# A nanobody against a Bacteroidota zinc ribbon protein

The nanobody covered a mostly helical surface of a zinc ribbon domain-containing protein from Bacteroidota. A hydrophobic patch lay beside a pair of aspartates, and farther along were a polar helix and a loop bearing a tryptophan.

Target: MEVSMEREQVDYILVYFSYLMTSDEALALRHCTSSEKLATMTEGDREKMTPIYLSKGWLTDEKDALDLLKDGIDRFYQNVAERIMAEHADKVFMNKCPKCGRLARTPKARQCGHCGNEWR

Starting nanobody: QVQLQESGGGLVQAGGSLRLSCAASGNTRFLSVMGWYRQAPGKERELVASILALGGTNYADSVKGRFTISRDNAKNTVYLQMNSLKPEDTAVYYCAAYRGFDYNRWPKNEDEYNYWGQGTQVTVSS

Structure prediction before any mutation:
Amino acid sequence: MEVSMEREQVDYILVYFSYLMTSDEALALRHCTSSEKLATMTEGDREKMTPIYLSKGWLTDEKDALDLLKDGIDRFYQNVAERIMAEHADKVFMNKCPKCGRLARTPKARQCGHCGNEWR
Amino acid sequence: QVQLQESGGGLVQAGGSLRLSCAASGNTRFLSVMGWYRQAPGKERELVASILALGGTNYADSVKGRFTISRDNAKNTVYLQMNSLKPEDTAVYYCAAYRGFDYNRWPKNEDEYNYWGQGTQVTVSS
Repeated sequence: MEVSMEREQVDYILVYFSYLMTSDEALALRHCTSSEKLATMTEGDREKMTPIYLSKGWLTDEKDALDLLKDGIDRFYQNVAERIMAEHADKVFMNKCPKCGRLARTPKARQCGHCGNEWR
Repeated sequence: QVQLQESGGGLVQAGGSLRLSCAASGNTRFLSVMGWYRQAPGKERELVASILALGGTNYADSVKGRFTISRDNAKNTVYLQMNSLKPEDTAVYYCAAYRGFDYNRWPKNEDEYNYWGQGTQVTVSS
């Protein structure tokens, strides 16, 4: 039985190892958040701002980037973290507490936020 | 989909204090920066204060020493404590949030912020 990566692990990888994202992944994220902003505008403002956002790279019409979002933003986060681990596991430092095994808050933390253990 | 709801605005005499709150709801993952902008009548909207998810802060020069921004990540809420208020602090105060993975990166300008509240009026009388 395959076990999905936990949300805590996904978030850790994306926050501290996002430099391992592909350009399509970075573009997809920006597209999604820009689209949410455009949705708050009137139709006229949206028509004026859309070409500007495209020219800035805040939106995209590239199929490869858009396909990454097809199953929603939370699935996108999961997929990016899984791809990073599949292709770059050797670059990802999962800073686990040597006492309790839980993931520390940051790659550089020297204290476990769960059990209080300190190292180094 | 992130909704920002401001509270705490109102009328106060010069020298007084107010505390603004902004609660984020919806998909609040990776809100790496939250902050406050303000706009007085006839003026451009300007940064007041911003705070990184990991705690770094940035203030406009005009409010340093008087205003303090803080953030409760568990509640997805940012606060602005405003002390020693002056009439020139009168403005609509807007909460803003930026979604990004790099928790050490500040948005370049207000255009990069993805989410905005509706604003809360702060009026400081003489």

Every structure and outcome here was predicted, and binding was never measured. Numbering is sequential along each chain, with no antibody scheme. Each variant was built on the incumbent, the best design up to that point, and all substitutions were in the binder.

## CDR3 on the hydrophobic patch

F101L replaced a CDR3 ring that lay against target L14, S18, M21, L29 and Y77. The variant's predicted grip was tighter than before, and it became the incumbent. Leucine kept only target L14 and L29, while binder L54 reached target T106. The smaller side chain may have fitted the patch more comfortably despite touching less of it.

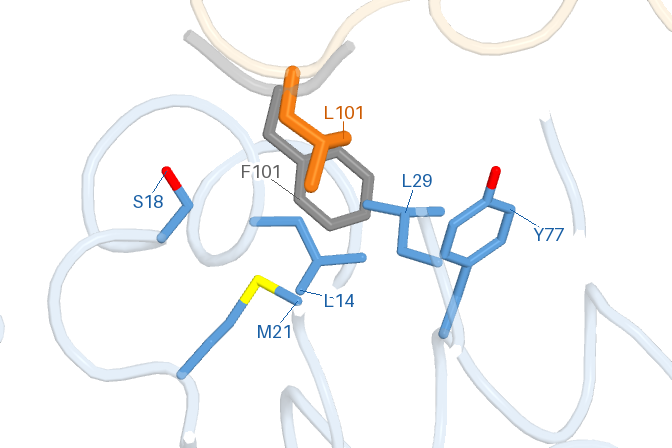
F101L, with the old side chain gray, the new one orange, and target L14, S18, M21, L29 and Y77 blue. Each close-up shows one of several predicted models, with close polar atoms joined by dashes; the text goes by what most predictions agree on, which may be fewer bonds.

Y103T removed a ring resting on target V15. This binder was predicted to bind more weakly than the incumbent and was dropped. Threonine only grazed target V15 and Y16, and was probably too short to cover that surface.

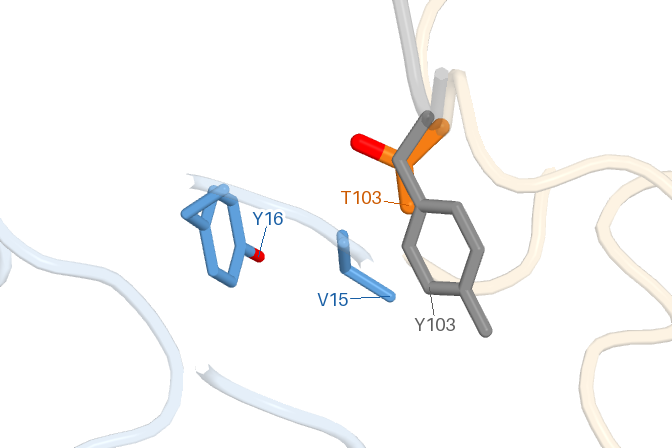
Y103T beside target V15 and Y16.

## The acidic edge and the CDR2 flank

R29L, R99S, Y103F and Y113K came together. R29 had formed salt bridges with target D11 and D74, and R99 with target E36. Y103 had touched target V15, and the Y113 backbone had bonded to target K37. The modelled complex was far looser than the incumbent's. No reliable pose emerged, plausibly because the salt bridges were gone, though no substitution was isolated.

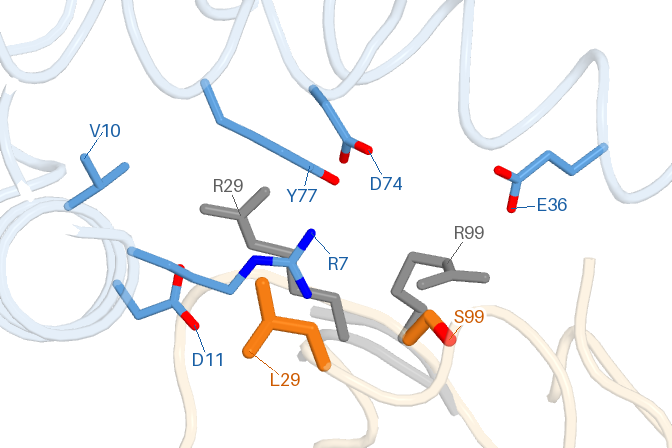
R29L and R99S laid onto the earlier pose, near target R7, D11, E36, D74 and Y77.

Next were A53R, L54D and L101F. In CDR2, the A53 backbone had bonded to target R105 and L54 had touched target T106, while L101 sat on target L14 and L29. Predicted binding was greatly diminished. Neither new charge found a steady partner, and phenylalanine regained its original contacts. Both the CDR2 losses and the returning ring may have contributed.

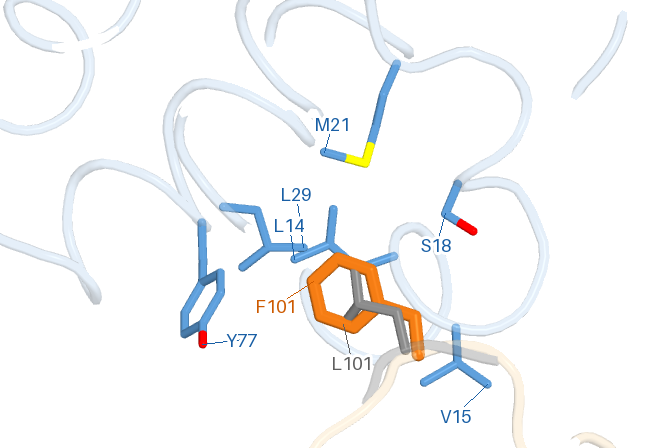
L101F among target L14, S18, M21, L29 and Y77.

N27K, R29T, A53E and L54K altered the same CDR2 pair, the salt-bridging R29, and an asparagine that brushed target I73 and D74. The computed grip was far looser, and the F101L design remained the incumbent. The binder could not be placed with confidence. Losing the arginine beside the target's aspartates was one possible cause.

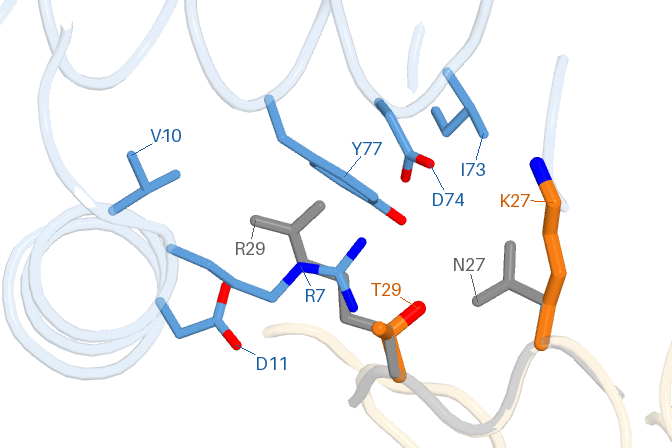
R29T and N27K laid onto the earlier pose, near target D11, I73 and D74.

## The aromatic contacts and the polar helix

F30Y, Y103W and N114Q enlarged three side chains. F30 had lain against target D11, L14, V15 and Y77, Y103 against target V15, and N114 had skimmed target T33, K37 and T40. This binder was expected to bind more strongly than the incumbent, and all three substitutions were carried forward. Y30 hydrogen-bonded to target D11, W103 to the backbone of target L14 and V15, and Q114 to target T33. L101 also gained target M21 and a backbone bond to target S18. Adding hydrogen bonds while keeping aromatic packing probably helped, but the credit belonged to the set.

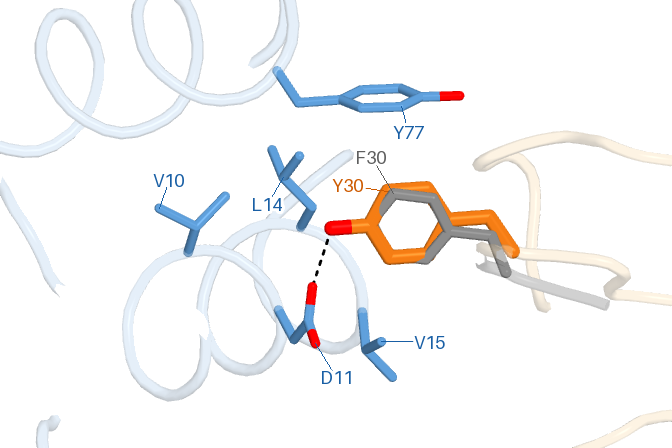
F30Y beside target D11, L14, V15 and Y77.

Y30L, R99E, W103I and Q114T replaced those three hydrogen-bonding residues and the arginine paired with target E36. The predicted complex was far looser than the incumbent's, and its geometry was uncertain. Leucine and isoleucine could not supply the rings' hydrogen bonds, and the new glutamate may have repelled target E36.

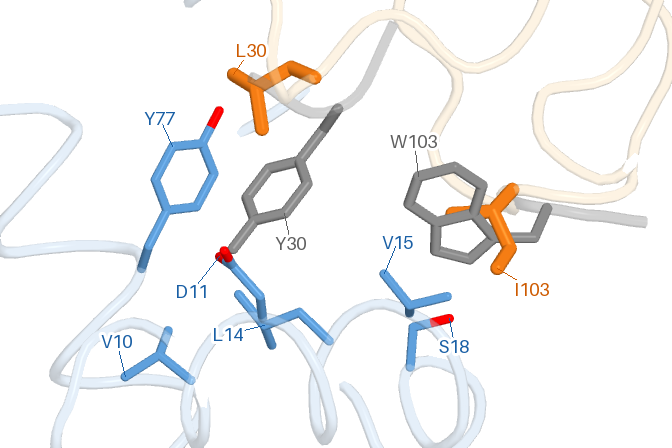
Y30L and W103I laid onto the earlier pose, near target D11, L14, V15 and S18.

L101F, W103Y and E112D changed the leucine on the patch, the tryptophan bonded to the target backbone, and a glutamate that paired with target R30 and leaned on target W58. Modelled binding fell sharply. F101 made its familiar contacts, Y103 kept target V15 without the backbone bonds, and D112 kept the salt bridge. Both D112 and binder D111 lost target W58, so several losses may have added up.

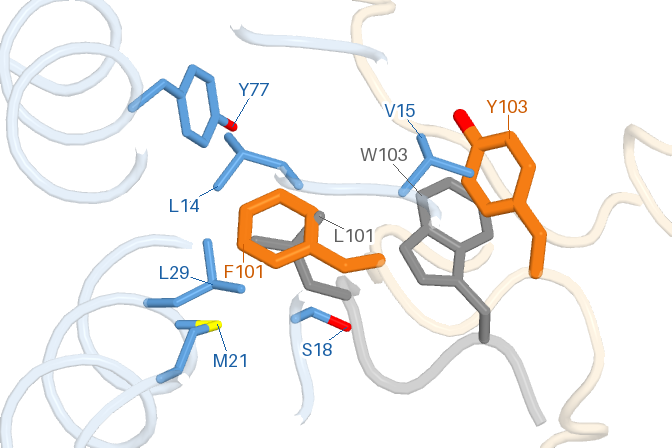
L101F and W103Y with target L14, V15, S18, M21 and L29.

Y30F, Y113N and Y115L exchanged tyrosines bonded respectively to target D11, K37 (through the binder's backbone) and E36. The predicted grip was looser than before. F30 and L115 still packed but made no hydrogen bonds, and N113 touched target T33, while the Q114 backbone took over target K37. L101 and W103 each lost a bond as well, suggesting that a thinner polar network was responsible.

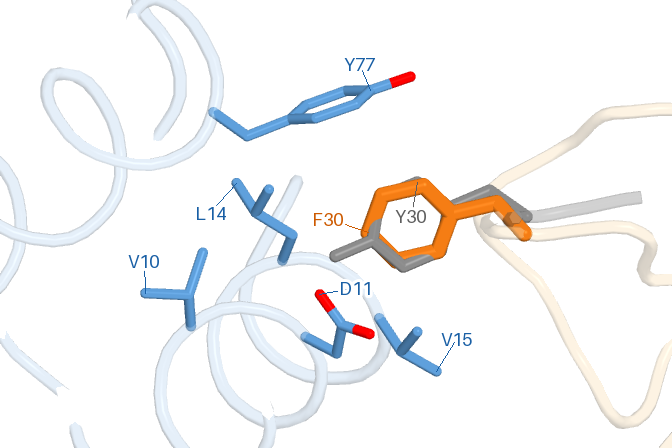
Y30F beside target D11, L14, V15 and Y77.

Y30F, R99K, Y113K and Y115V changed the same tyrosines, plus the arginine touching target T33 and E36. This binder was predicted to bind far more weakly, so the incumbent stood. Without a trustworthy pose, the loss could not be traced to any contact.

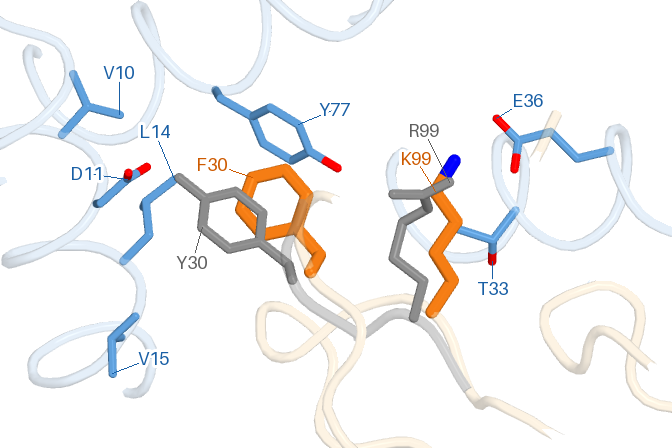
Y30F and R99K laid onto the earlier pose, near target D11, L14, T33 and E36.

## Along CDR3 and its neighboring loops

A53Y, N104D, P107V and N109D replaced residues that had no steady target contact in the incumbent. The modelled complex was tighter, and this variant became the incumbent. Binder Y53 settled on target V15, and D109 formed a salt bridge with target K56 while touching target W58. W103 added packing on target L14 and a bond to target S18. The wider footprint was the likely benefit, although D104 and V107, still without partners, could have shaped the loop.

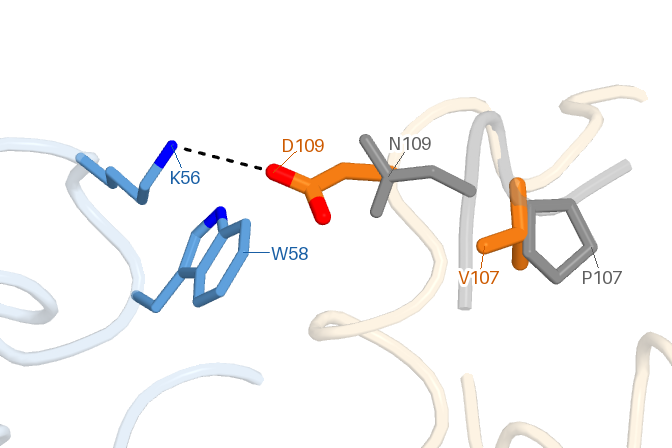
N109D and P107V with target K56 and W58.

Y30W, L101W and R105S enlarged the tyrosine bonded to target D11 and the leucine on target L14, M21 and L29, and removed a positive charge near target R30. Predicted binding was greatly diminished, and no dependable pose was found. The two tryptophans may have crowded the patch, outweighing any relief from charge repulsion.

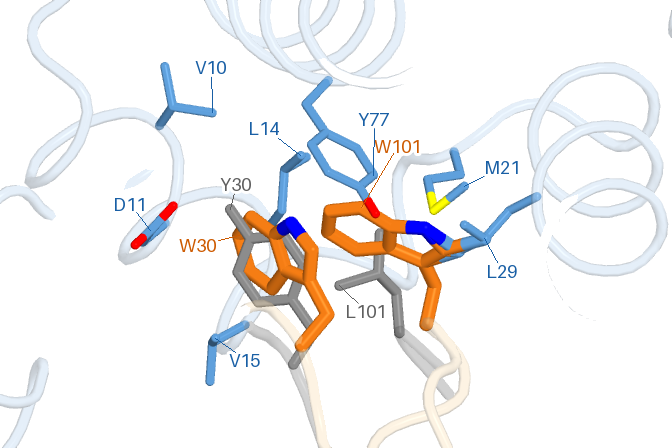
L101W and Y30W with target D11, L14, M21, L29 and Y77.

Y98T changed a residue that only brushed target R30. The computed grip was far looser than before. Threonine made no steady contact, W103 lost its packing on target L14, and Q114 gained target K37. These shifts hardly explained so large a loss; perhaps the tyrosine supported the shape of CDR3.

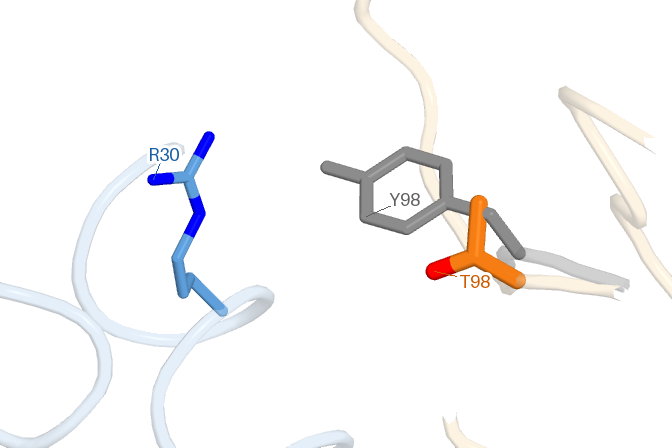
Y98T near target R30.

Y30N, R99Y and G100W replaced the tyrosine at target D11, the arginine on target T33, and a glycine grazing target L29. This binder was expected to bind far more weakly than the incumbent. It adopted a different pose, with N30 bonded to the backbone of target I73 and D74, W100 against target C32, S35 and I73, and Y99 unengaged. The original arrangement may have lacked room for W100, or depended on Y30.

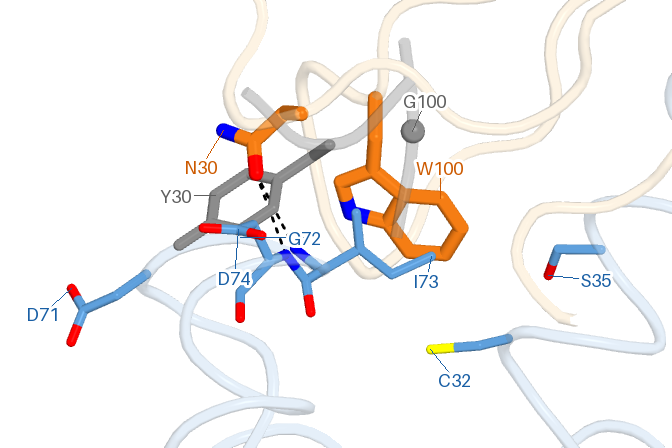
Y30N and G100W, with the old binder laid onto the new pose, near target C32, S35, I73 and D74.

## The charged rim

Y115V removed a tyrosine that lay on target E36 and hydrogen-bonded to it. The predicted complex was about as tight as before, and the incumbent was kept. Valine made no steady contact, suggesting that the tyrosine's interaction had contributed little.

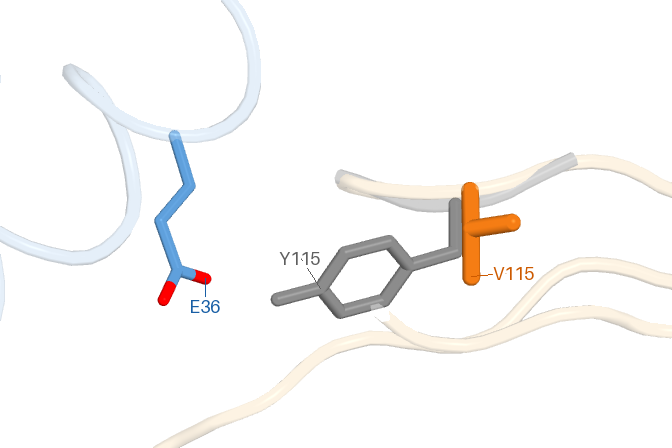
Y115V near target E36.

E112I replaced the glutamate that paired with target R30 and touched target W58. Modelled binding was greatly diminished. Isoleucine kept target W58 but lost the salt bridge, W103 let go of target L14, and R29 left target Y77. A new bond from the binder's D111 backbone to target Y53 did not compensate. The charge pair probably helped hold CDR3 in position.

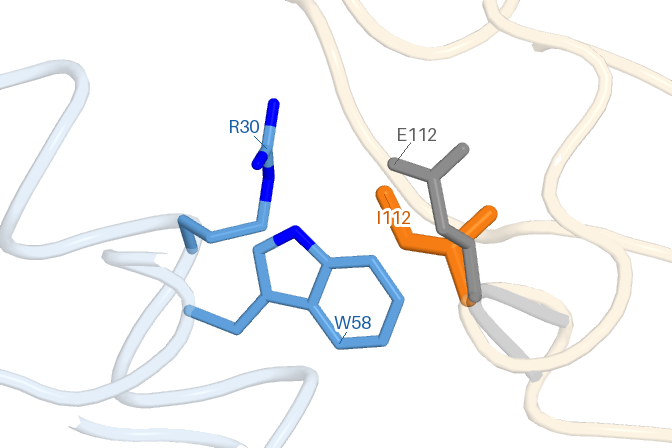
E112I beside target R30 and W58.

## The interface as a whole

The best design carried F30Y, A53Y, F101L, Y103W, N104D, P107V, N109D and N114Q. It was predicted to bind far better than the starting nanobody, through a confidently modelled interface.

Final nanobody: QVQLQESGGGLVQAGGSLRLSCAASGNTRYLSVMGWYRQAPGKERELVASILYLGGTNYADSVKGRFTISRDNAKNTVYLQMNSLKPEDTAVYYCAAYRGLDWDRWVKDEDEYQYWGQGTQVTVSS

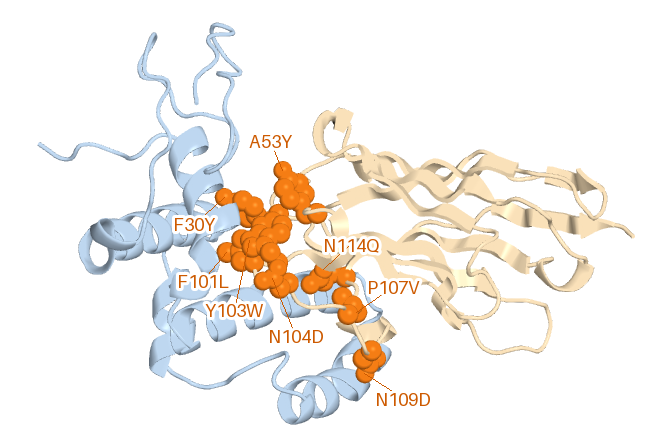
The final complex, with the target pale blue, the binder pale orange, and side chains that differ from the start as orange spheres.

On the hydrophobic patch, the predictions favored leucine over phenylalanine at binder position 101, flanked by rings that both packed and hydrogen-bonded: Y30 toward target D11, and W103 toward target L14, V15 and S18. Around it, they favored complementary charges, with E112 against target R30, R29 against target D11 and D74, and D109 against target K56. Q114 on target T33 and binder Y53 on target V15 extended the interface. Single substitutions supported L101, E112, Y98 and a large side chain at 103; the other preferences came from grouped changes.

The predictions disfavored shrinking binder Y98 despite its scant contact, putting threonine at 103, or trading the charge at 112 for a hydrophobe. They also disfavored combinations that removed R29, replaced R99 or Y30, or added bulk at 100 or 101. Position 115 tolerated valine, so a visible hydrogen bond did not by itself mark a residue as important.